Reading a Nanobody Interface with a Roseobacteraceae Carrier Domain Protein

The target is a carrier domain-containing protein from Roseobacteraceae, and the sequence used here may be just one domain of it. The site is mostly helical, with a few loop residues, and mixes hydrophobic side chains with acidic and polar ones.

Target sequence: MCIQKIKSITADILFLDDPAEIEDAKPFEDIGFTSIDFIDLCYELQQQIDPRIKPEELWPVNHFSTDPTLFADGKWTKTGWSRVQTALDIEADDPLPPQQLTRYWTPAFCAKQVEAVIGG

Starting nanobody sequence: QVQLAESGGGLVQAGGSLRLSCAASGRTENVHINGWFRQAPGKERDFVAGILLKSGKTYYADSVKGRFTITRDNYKNTLYLQMDSLKPEDTAVYYCKGYEALGLLPDVREVWGQGTLVTVSS

Here is the predicted structure of the unmutated complex.
Amino acid sequence: MCIQKIKSITADILFLDDPAEIEDAKPFEDIGFTSIDFIDLCYELQQQIDPRIKPEELWPVNHFSTDPTLFADGKWTKTGWSRVQTALDIEADDPLPPQQLTRYWTPAFCAKQVEAVIGG
Amino acid sequence: QVQLAESGGGLVQAGGSLRLSCAASGRTENVHINGWFRQAPGKERDFVAGILLKSGKTYYADSVKGRFTITRDNYKNTLYLQMDSLKPEDTAVYYCKGYEALGLLPDVREVWGQGTLVTVSS
């Protein structure tokens, strides 16, 4: 399935021998992923799964933060935070700034986003 | 703003060769150029060749395998496409593609060149 392919690609990018070392719920930032690694991940997903996969499909938070009805003056609006909570499955009441949301970017979340692209 | 610019296009006879180059201008430190695409008249933009930034692994469309070679000069941050054994079917506007890292992971954006025309006469 997509999660196993994502873990295989991630292991290759990080020069790891065993994809099982990639934990589904461990944030990409905690396993040493850089922006270059993310670019290569997007590229591999486009080649191996579906060319419609783009960065904004894999991490929609960036798109939300460019909409002034969702994010203004360095803060999420109530509507914006609700959209983030739904997208990332966050139940916490206190809004988090975009730079603190990257811990929710995990191989499992990436797989969910990929499944949405290919199922749509 | 970051802009990508292709060069090296032109008119060539079938069987000939061309070498395309792609470079970034503007704020280039966070721009990574890694792919070539083409668009023939009346058709959609199609993948031609790509290269992974870290490993250097290459991908080619079946229609160009064995004839085209993608390379990247990491020092100059320049992408090349060597096109050999050109066919009339290779006639298209060729585009380079890259990514701009905009800040925090995973904040990247696709960027495209304006295109360079390659015409292969029979």

Residues are numbered sequentially along each chain, not by an antibody convention. All structures and effects on binding described here come from computation, not experiment. Each step mutates the nanobody and is compared with the baseline, the best design so far.

Step 1. L52Y changes a CDR2 leucine lying against target Asp40, Tyr43 and Glu44, while L105N changes a CDR3 leucine touching target Phe33, Thr34, Phe38 and Trp105. The pair is predicted to weaken binding and is dropped. Tyr52 hydrogen-bonds to target Glu44, but binder Lys57 and Tyr59 lose their bonds to it. Asn105 bonds to the target's Phe33 backbone yet leaves Phe38 and Trp105. The new bonds may not repay these losses.

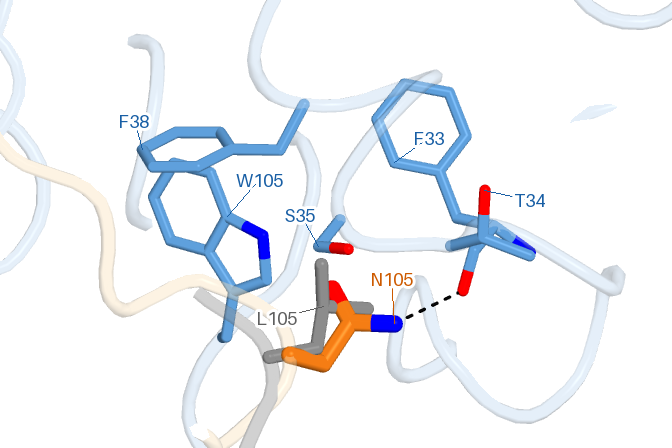
L105N near target Phe33, Thr34, Phe38 and Trp105, with the old side chain gray, the new one orange and target residues blue. The close-ups each come from a single predicted structure, whose polar contacts are dashed; the text counts only contacts that most of the models share.

Step 2. Y99A and P106G shrink two CDR3 residues: the tyrosine touches target Ile39 and Pro55, the proline target Phe38, Trp59 and Trp105. The combination is predicted to be beneficial and becomes the baseline. Ala99 retains only Ile39, and Gly106 merely grazes the aromatics. Elsewhere, binder Asn34 gains target Tyr43 as other residues lose contacts with it. The contacts offer no clear explanation, though glycine may let the loop settle more comfortably.

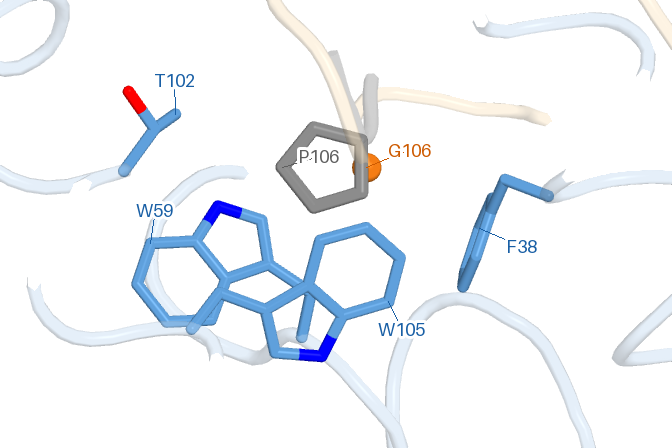
P106G beside target Phe38, Trp59 and Trp105.

Step 3. L53N replaces a CDR2 leucine resting on target Ile36 and Ile39, and L105K replaces one now touching target Phe28, Glu29, Thr34 and Trp105. Together they are expected to hurt, so neither is kept. Asn53 adds a hydrogen bond to target Asp40 and Lys105 forms a salt bridge with Glu29, but both give up hydrophobic partners, probably a poor exchange.

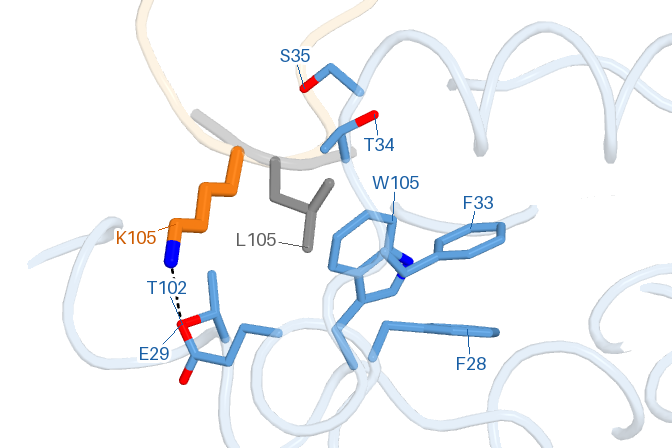
L105K with target Phe28, Glu29, Thr34 and Trp105.

Step 4. H32L alters a CDR1 histidine that contacts target Ile36 and Ile39. It is predicted to be harmful and is discarded. Leu32 reaches only Ile36, and binder Lys54 loses a hydrogen bond to the target's Ile13 backbone. Hydrophobic neighbors apparently do not guarantee that leucine suits a position.

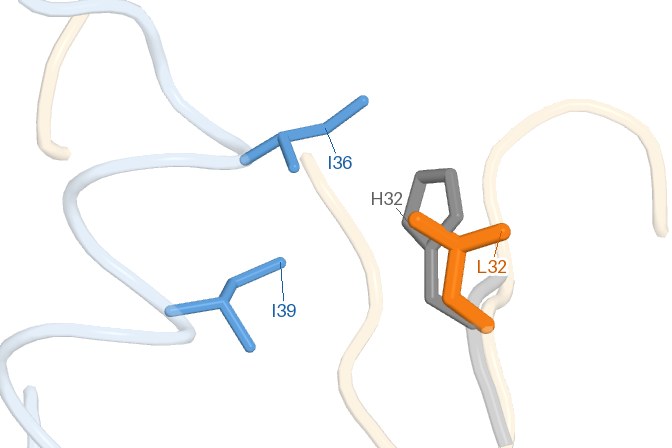
H32L next to target Ile36 and Ile39.

Step 5. K97L and D107S remove two CDR3 charges, a lysine that skims target Gln46 and an aspartate against target Asn62. The predicted effect is neutral, and the baseline stands. Leu97 has no lasting partner, while Ser107 still meets Asn62, suggesting that this contact needs no charge.

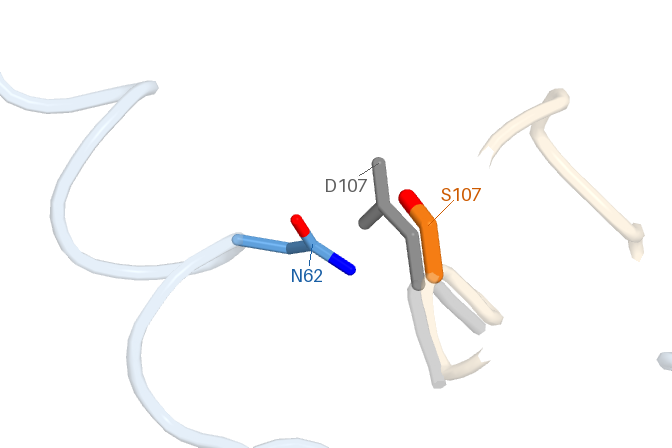
D107S beside target Asn62.

Step 6. A101L enlarges a CDR3 alanine that only brushes target Ser35. This mutation is predicted to strengthen binding and joins the baseline. Leu101 lies against target Ser35 and Ile36, and the binder's Gly106 backbone gains a hydrogen bond to Ser35. The larger side chain probably fills unused space and steadies the loop.

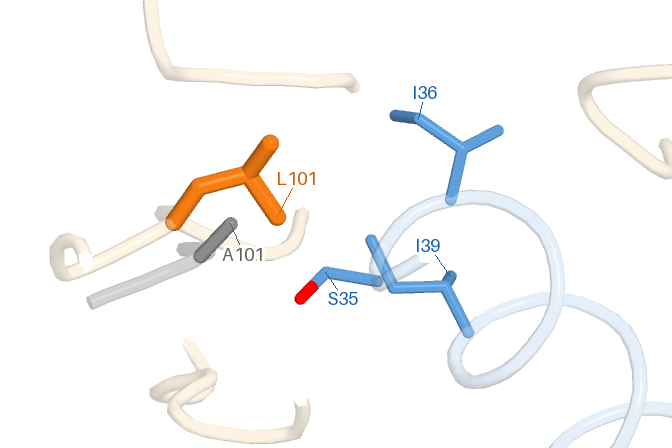
A101L with target Ser35, Ile36 and Ile39.

Step 7. A99Y restores tyrosine where alanine touches target Ile39, and L101V shortens the leucine on target Ser35 and Ile36. The pair is expected to help, and both are carried forward. Tyr99 recovers target Pro55, Val101 keeps Ser35, and the backbones of binder Gly50 and Gly106 bond to target Tyr43 and Asn62, respectively. Neither mutation is isolated, but tyrosine's return hints that glycine drove the gain in step 2.

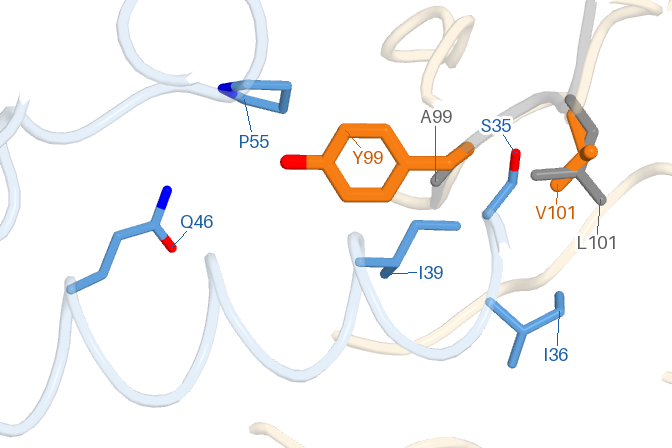
L101V and A99Y among target Ser35, Ile36, Ile39 and Pro55.

Step 8. L53K puts a charge in place of the leucine on target Ile36 and Ile39, while G106M adds a side chain where the backbone bonds to target Ser35 and Asn62. The result is predicted to be deleterious and is set aside. Met106 keeps those bonds and reaches target Phe38, Trp59, Thr102 and Trp105, but binder Leu105 loses Trp105, and Lys53 loses Ile39. Methionine may simply displace its neighbor, or lysine may bear the cost.

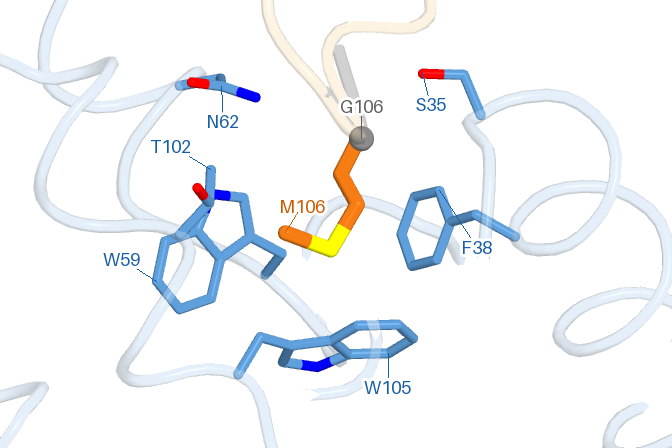
G106M near target Phe38, Trp59, Thr102 and Trp105.

Step 9. L52R and Y99E charge two positions, the leucine on target Asp40, Tyr43 and Glu44 and the tyrosine on target Ile39 and Pro55. Binding is predicted to weaken sharply, and the baseline stays. Arg52 forms salt bridges with target Asp12 and Glu44, while binder Lys57 loses its own to Glu44. Glu99 gives up Pro55 and places a carboxylate beside hydrophobic Ile39, which is probably costly.

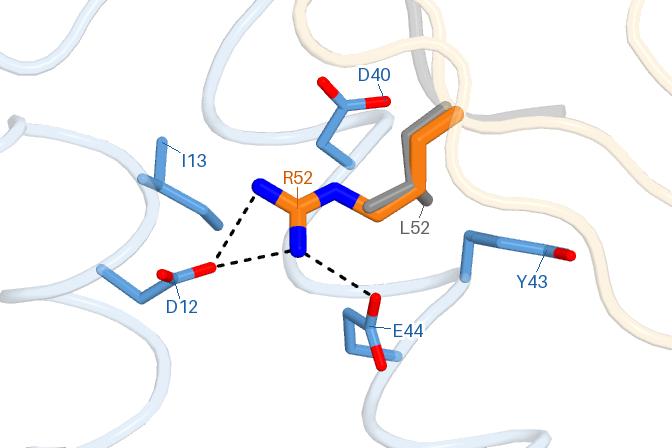
L52R with target Asp12, Asp40, Tyr43 and Glu44.

Step 10. H32R replaces the histidine on target Ile36, and Y59L replaces a CDR2 tyrosine that touches target Tyr43 and Gln47 and hydrogen-bonds to Glu44. These mutations are predicted to be harmless but bring no gain, so they are not adopted. Arg32 keeps Ile36, while Leu59 makes only glancing contact. The tyrosine may be dispensable, or new contacts, such as binder Lys54 on target Phe15, may compensate.

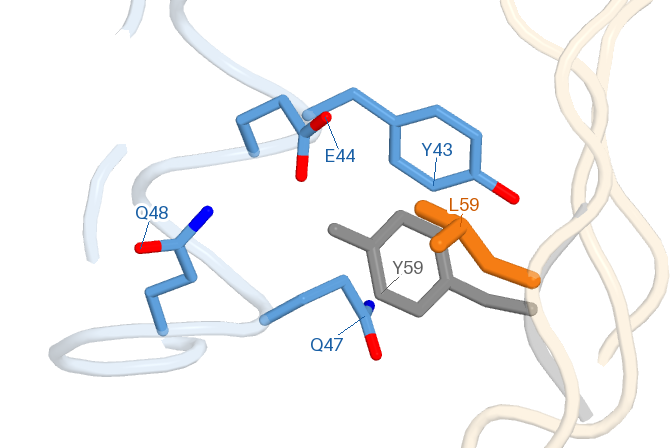
Y59L beside target Tyr43, Glu44 and Gln47.

Step 11. L105P exchanges the leucine that touches target Glu29, Thr34, Thr102 and Trp105 and bonds through its backbone to Asn62. Predicted binding is about unchanged, and leucine stays. Pro105 preserves just the Asn62 bond and the Thr102 contact. Leucine's wider reach thus seems optional, perhaps because proline's rigidity makes up for it.

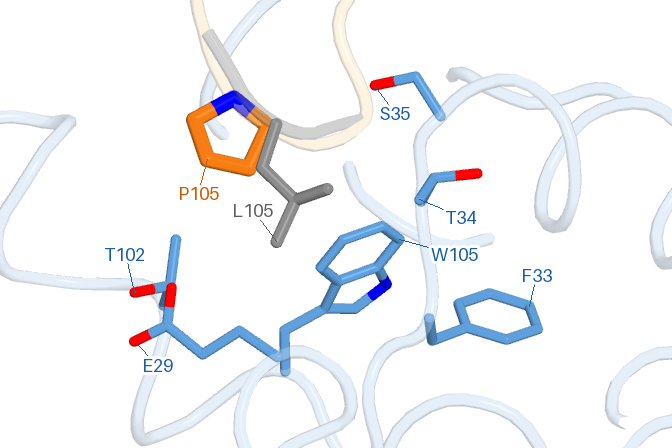
L105P among target Glu29, Thr34, Thr102 and Trp105.

Step 12. L104R alters a CDR3 leucine on target Asn62 and Gln99, and V108A trims a CDR3 valine set against target Phe38, Ile39 and Pro55. The pair is expected to hurt badly and is rejected. Arg104 shifts to target Pro98 and hydrogen-bonds to Ser65, while Ala108 holds only Ile39. An underfilled hydrophobic patch is a plausible cause, though the arginine may contribute.

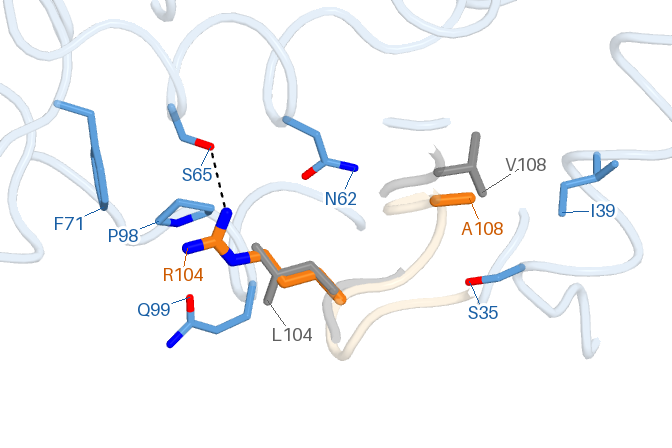
L104R and V108A with target Ile39, Asn62, Ser65, Pro98 and Gln99.

Step 13. L53F enlarges the leucine on target Ile36 and Ile39, and D107L makes the aspartate beside target Asn62 hydrophobic. Their joint effect is predicted to be harmful, so both are dropped. The new residues keep these partners, but binder Lys54, Leu105 and Val108 lose target Ile36, Thr102 and Phe38, respectively. Added bulk may push neighboring residues out of place.

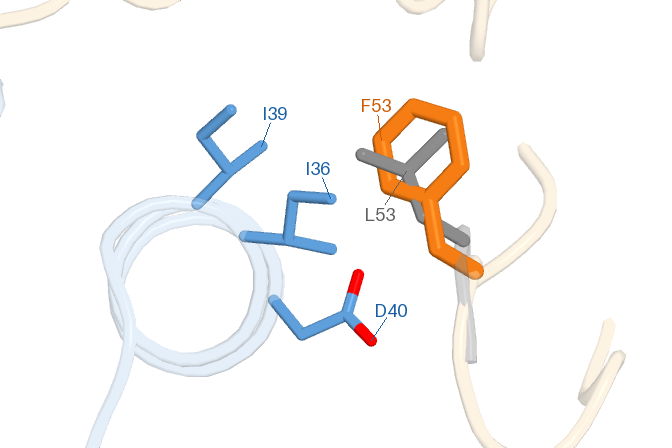
L53F against target Ile36, Ile39 and Asp40.

Step 14. L104R again replaces the leucine on target Asn62 and Gln99, now with G106K at the glycine bonded to target Ser35 and Asn62. This combination is predicted to be strongly deleterious and is not kept. Arg104 finds no stable partner, and Lys106 loses the Ser35 bond while lying against target Phe38 and Trp105. Two positive charges without acidic partners probably suit this surface poorly.

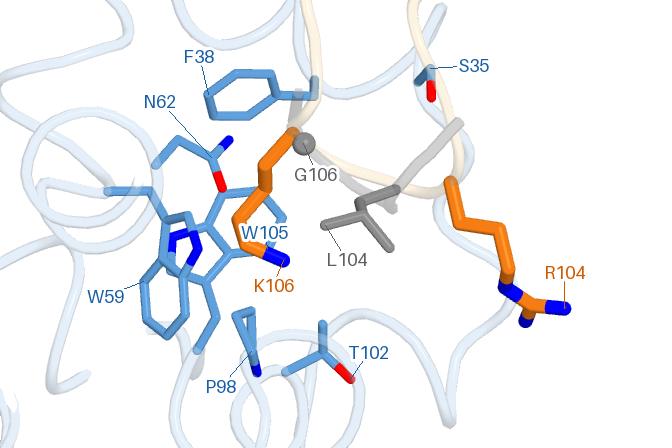
G106K and L104R near target Ser35, Phe38, Asn62 and Trp105.

Step 15. In CDR2, I51T changes an isoleucine that grazes target Tyr43, and L52A shortens the leucine on target Asp40, Tyr43 and Glu44. The pair is predicted to be neutral, leaving the baseline as it is. Ala52 touches only Tyr43, to which the backbones of binder Thr51 and Tyr59 now hydrogen-bond. These bonds may offset the loss, or leucine may add little here.

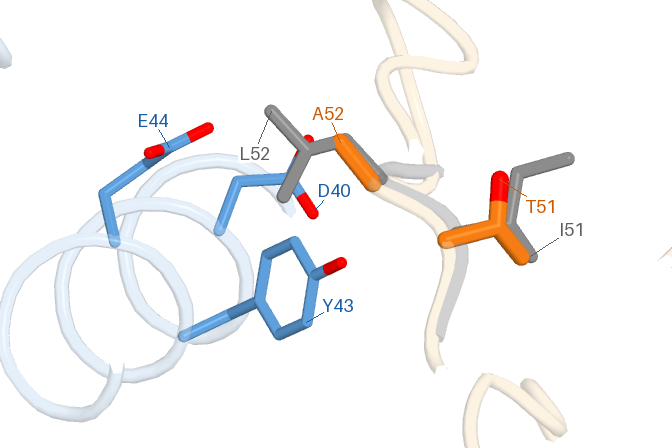
L52A and I51T beside target Asp40, Tyr43 and Glu44.

Step 16. G56E adds an acid at a CDR2 glycine with no regular target contact, and V101G removes the side chain touching target Ser35. A large weakening of binding is predicted, and neither is retained. Neither new residue engages the target, and binder Leu105 and Gly106 lose their backbone bonds to target Asn62 and Ser35, respectively. Loosening of CDR3 would fit step 6, although a new negative charge near an acidic surface could also matter.

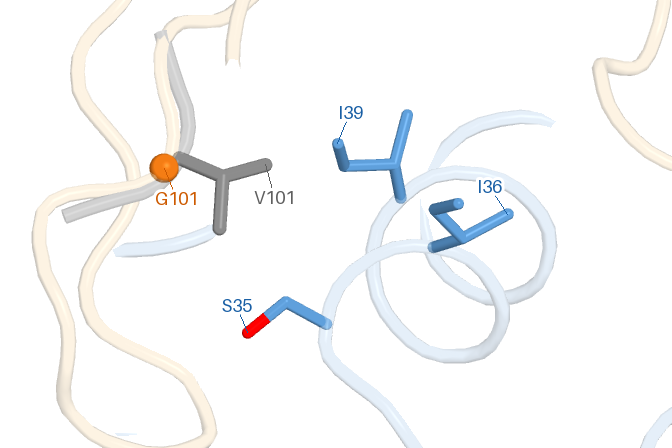
V101G with target Ser35, Ile36 and Ile39.

Step 17. In CDR1, H32F replaces the histidine on target Ile36, and I33P replaces an isoleucine with no persistent target contact. They are expected to hurt considerably and are discarded. Phe32 still touches Ile36 and Pro33 stays clear, but binder Leu105 moves from target Glu29 and Thr34 toward Trp59, Val61 and Ser65. Proline may distort the backbone and so disturb CDR3, though phenylalanine could share the blame.

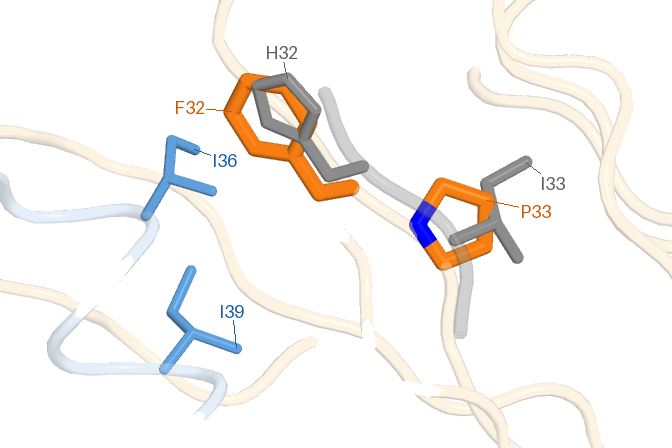
H32F and I33P near target Ile36 and Ile39.

Step 18. V108G strips away the side chain that meets target Phe38, Ile39 and Pro55. On its own it is predicted to be very harmful, so valine stays. Gly108 makes no lasting contact, and binder Gly50 and Leu105 lose their backbone bonds to target Tyr43 and Asn62, respectively. As step 12 also suggests, valine probably anchors the wider interface.

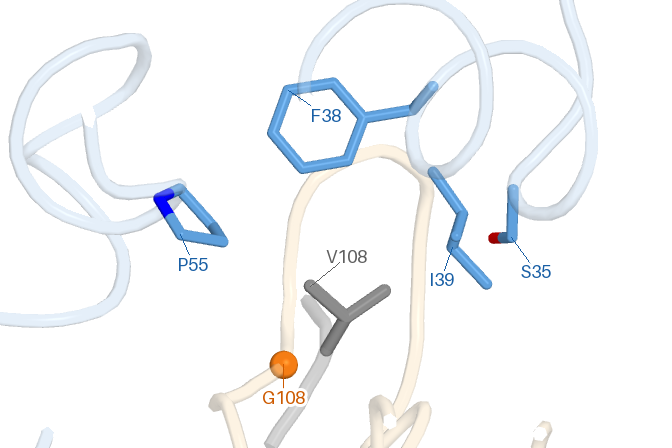
V108G beside target Phe38, Ile39 and Pro55.

The best design overall comes from step 7. It differs from the start only by A101V and P106G, and is predicted to bind far better, with a confidently modelled interface.

Final nanobody sequence: QVQLAESGGGLVQAGGSLRLSCAASGRTENVHINGWFRQAPGKERDFVAGILLKSGKTYYADSVKGRFTITRDNYKNTLYLQMDSLKPEDTAVYYCKGYEVLGLLGDVREVWGQGTLVTVSS

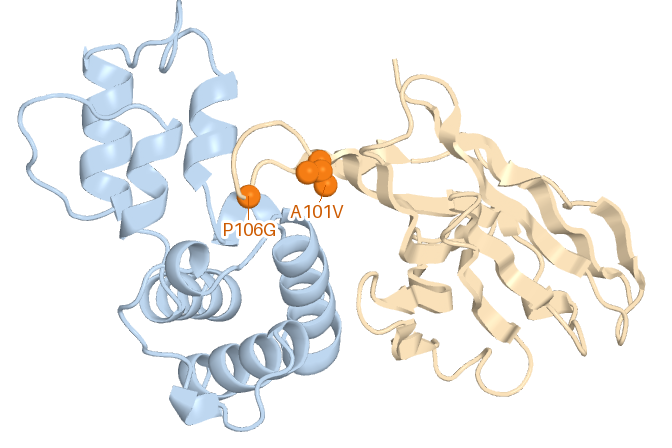
The whole final complex, with the target pale blue, the binder pale orange and the side chains that differ from the start as orange spheres.

The predictions favor a binder that covers the target's hydrophobic patch of Ile36, Phe38, Ile39 and Pro55. The clearest evidence is for valine at binder position 108 and a medium aliphatic side chain at 101, beside target Ser35. Paired mutations also point to tyrosine at 99, leucine at 53 and 104, and glycine at 106, whose backbone bonds to target Ser35 and Asn62. Binder Lys54 and Lys57 complement target Asp37 and Glu44 in the model, but neither is tested.

Some substitutions appear tolerated: arginine at binder position 32, alanine at 52, leucine at 59, proline at 105 and serine at 107, though only the proline is tested alone. The predictions argue against shrinking 108 or 101 and against leucine at 32. Less certainly, they disfavor proline at 33, charges at 99, 104 or 106, and trading hydrophobic contact for an extra salt bridge or hydrogen bond.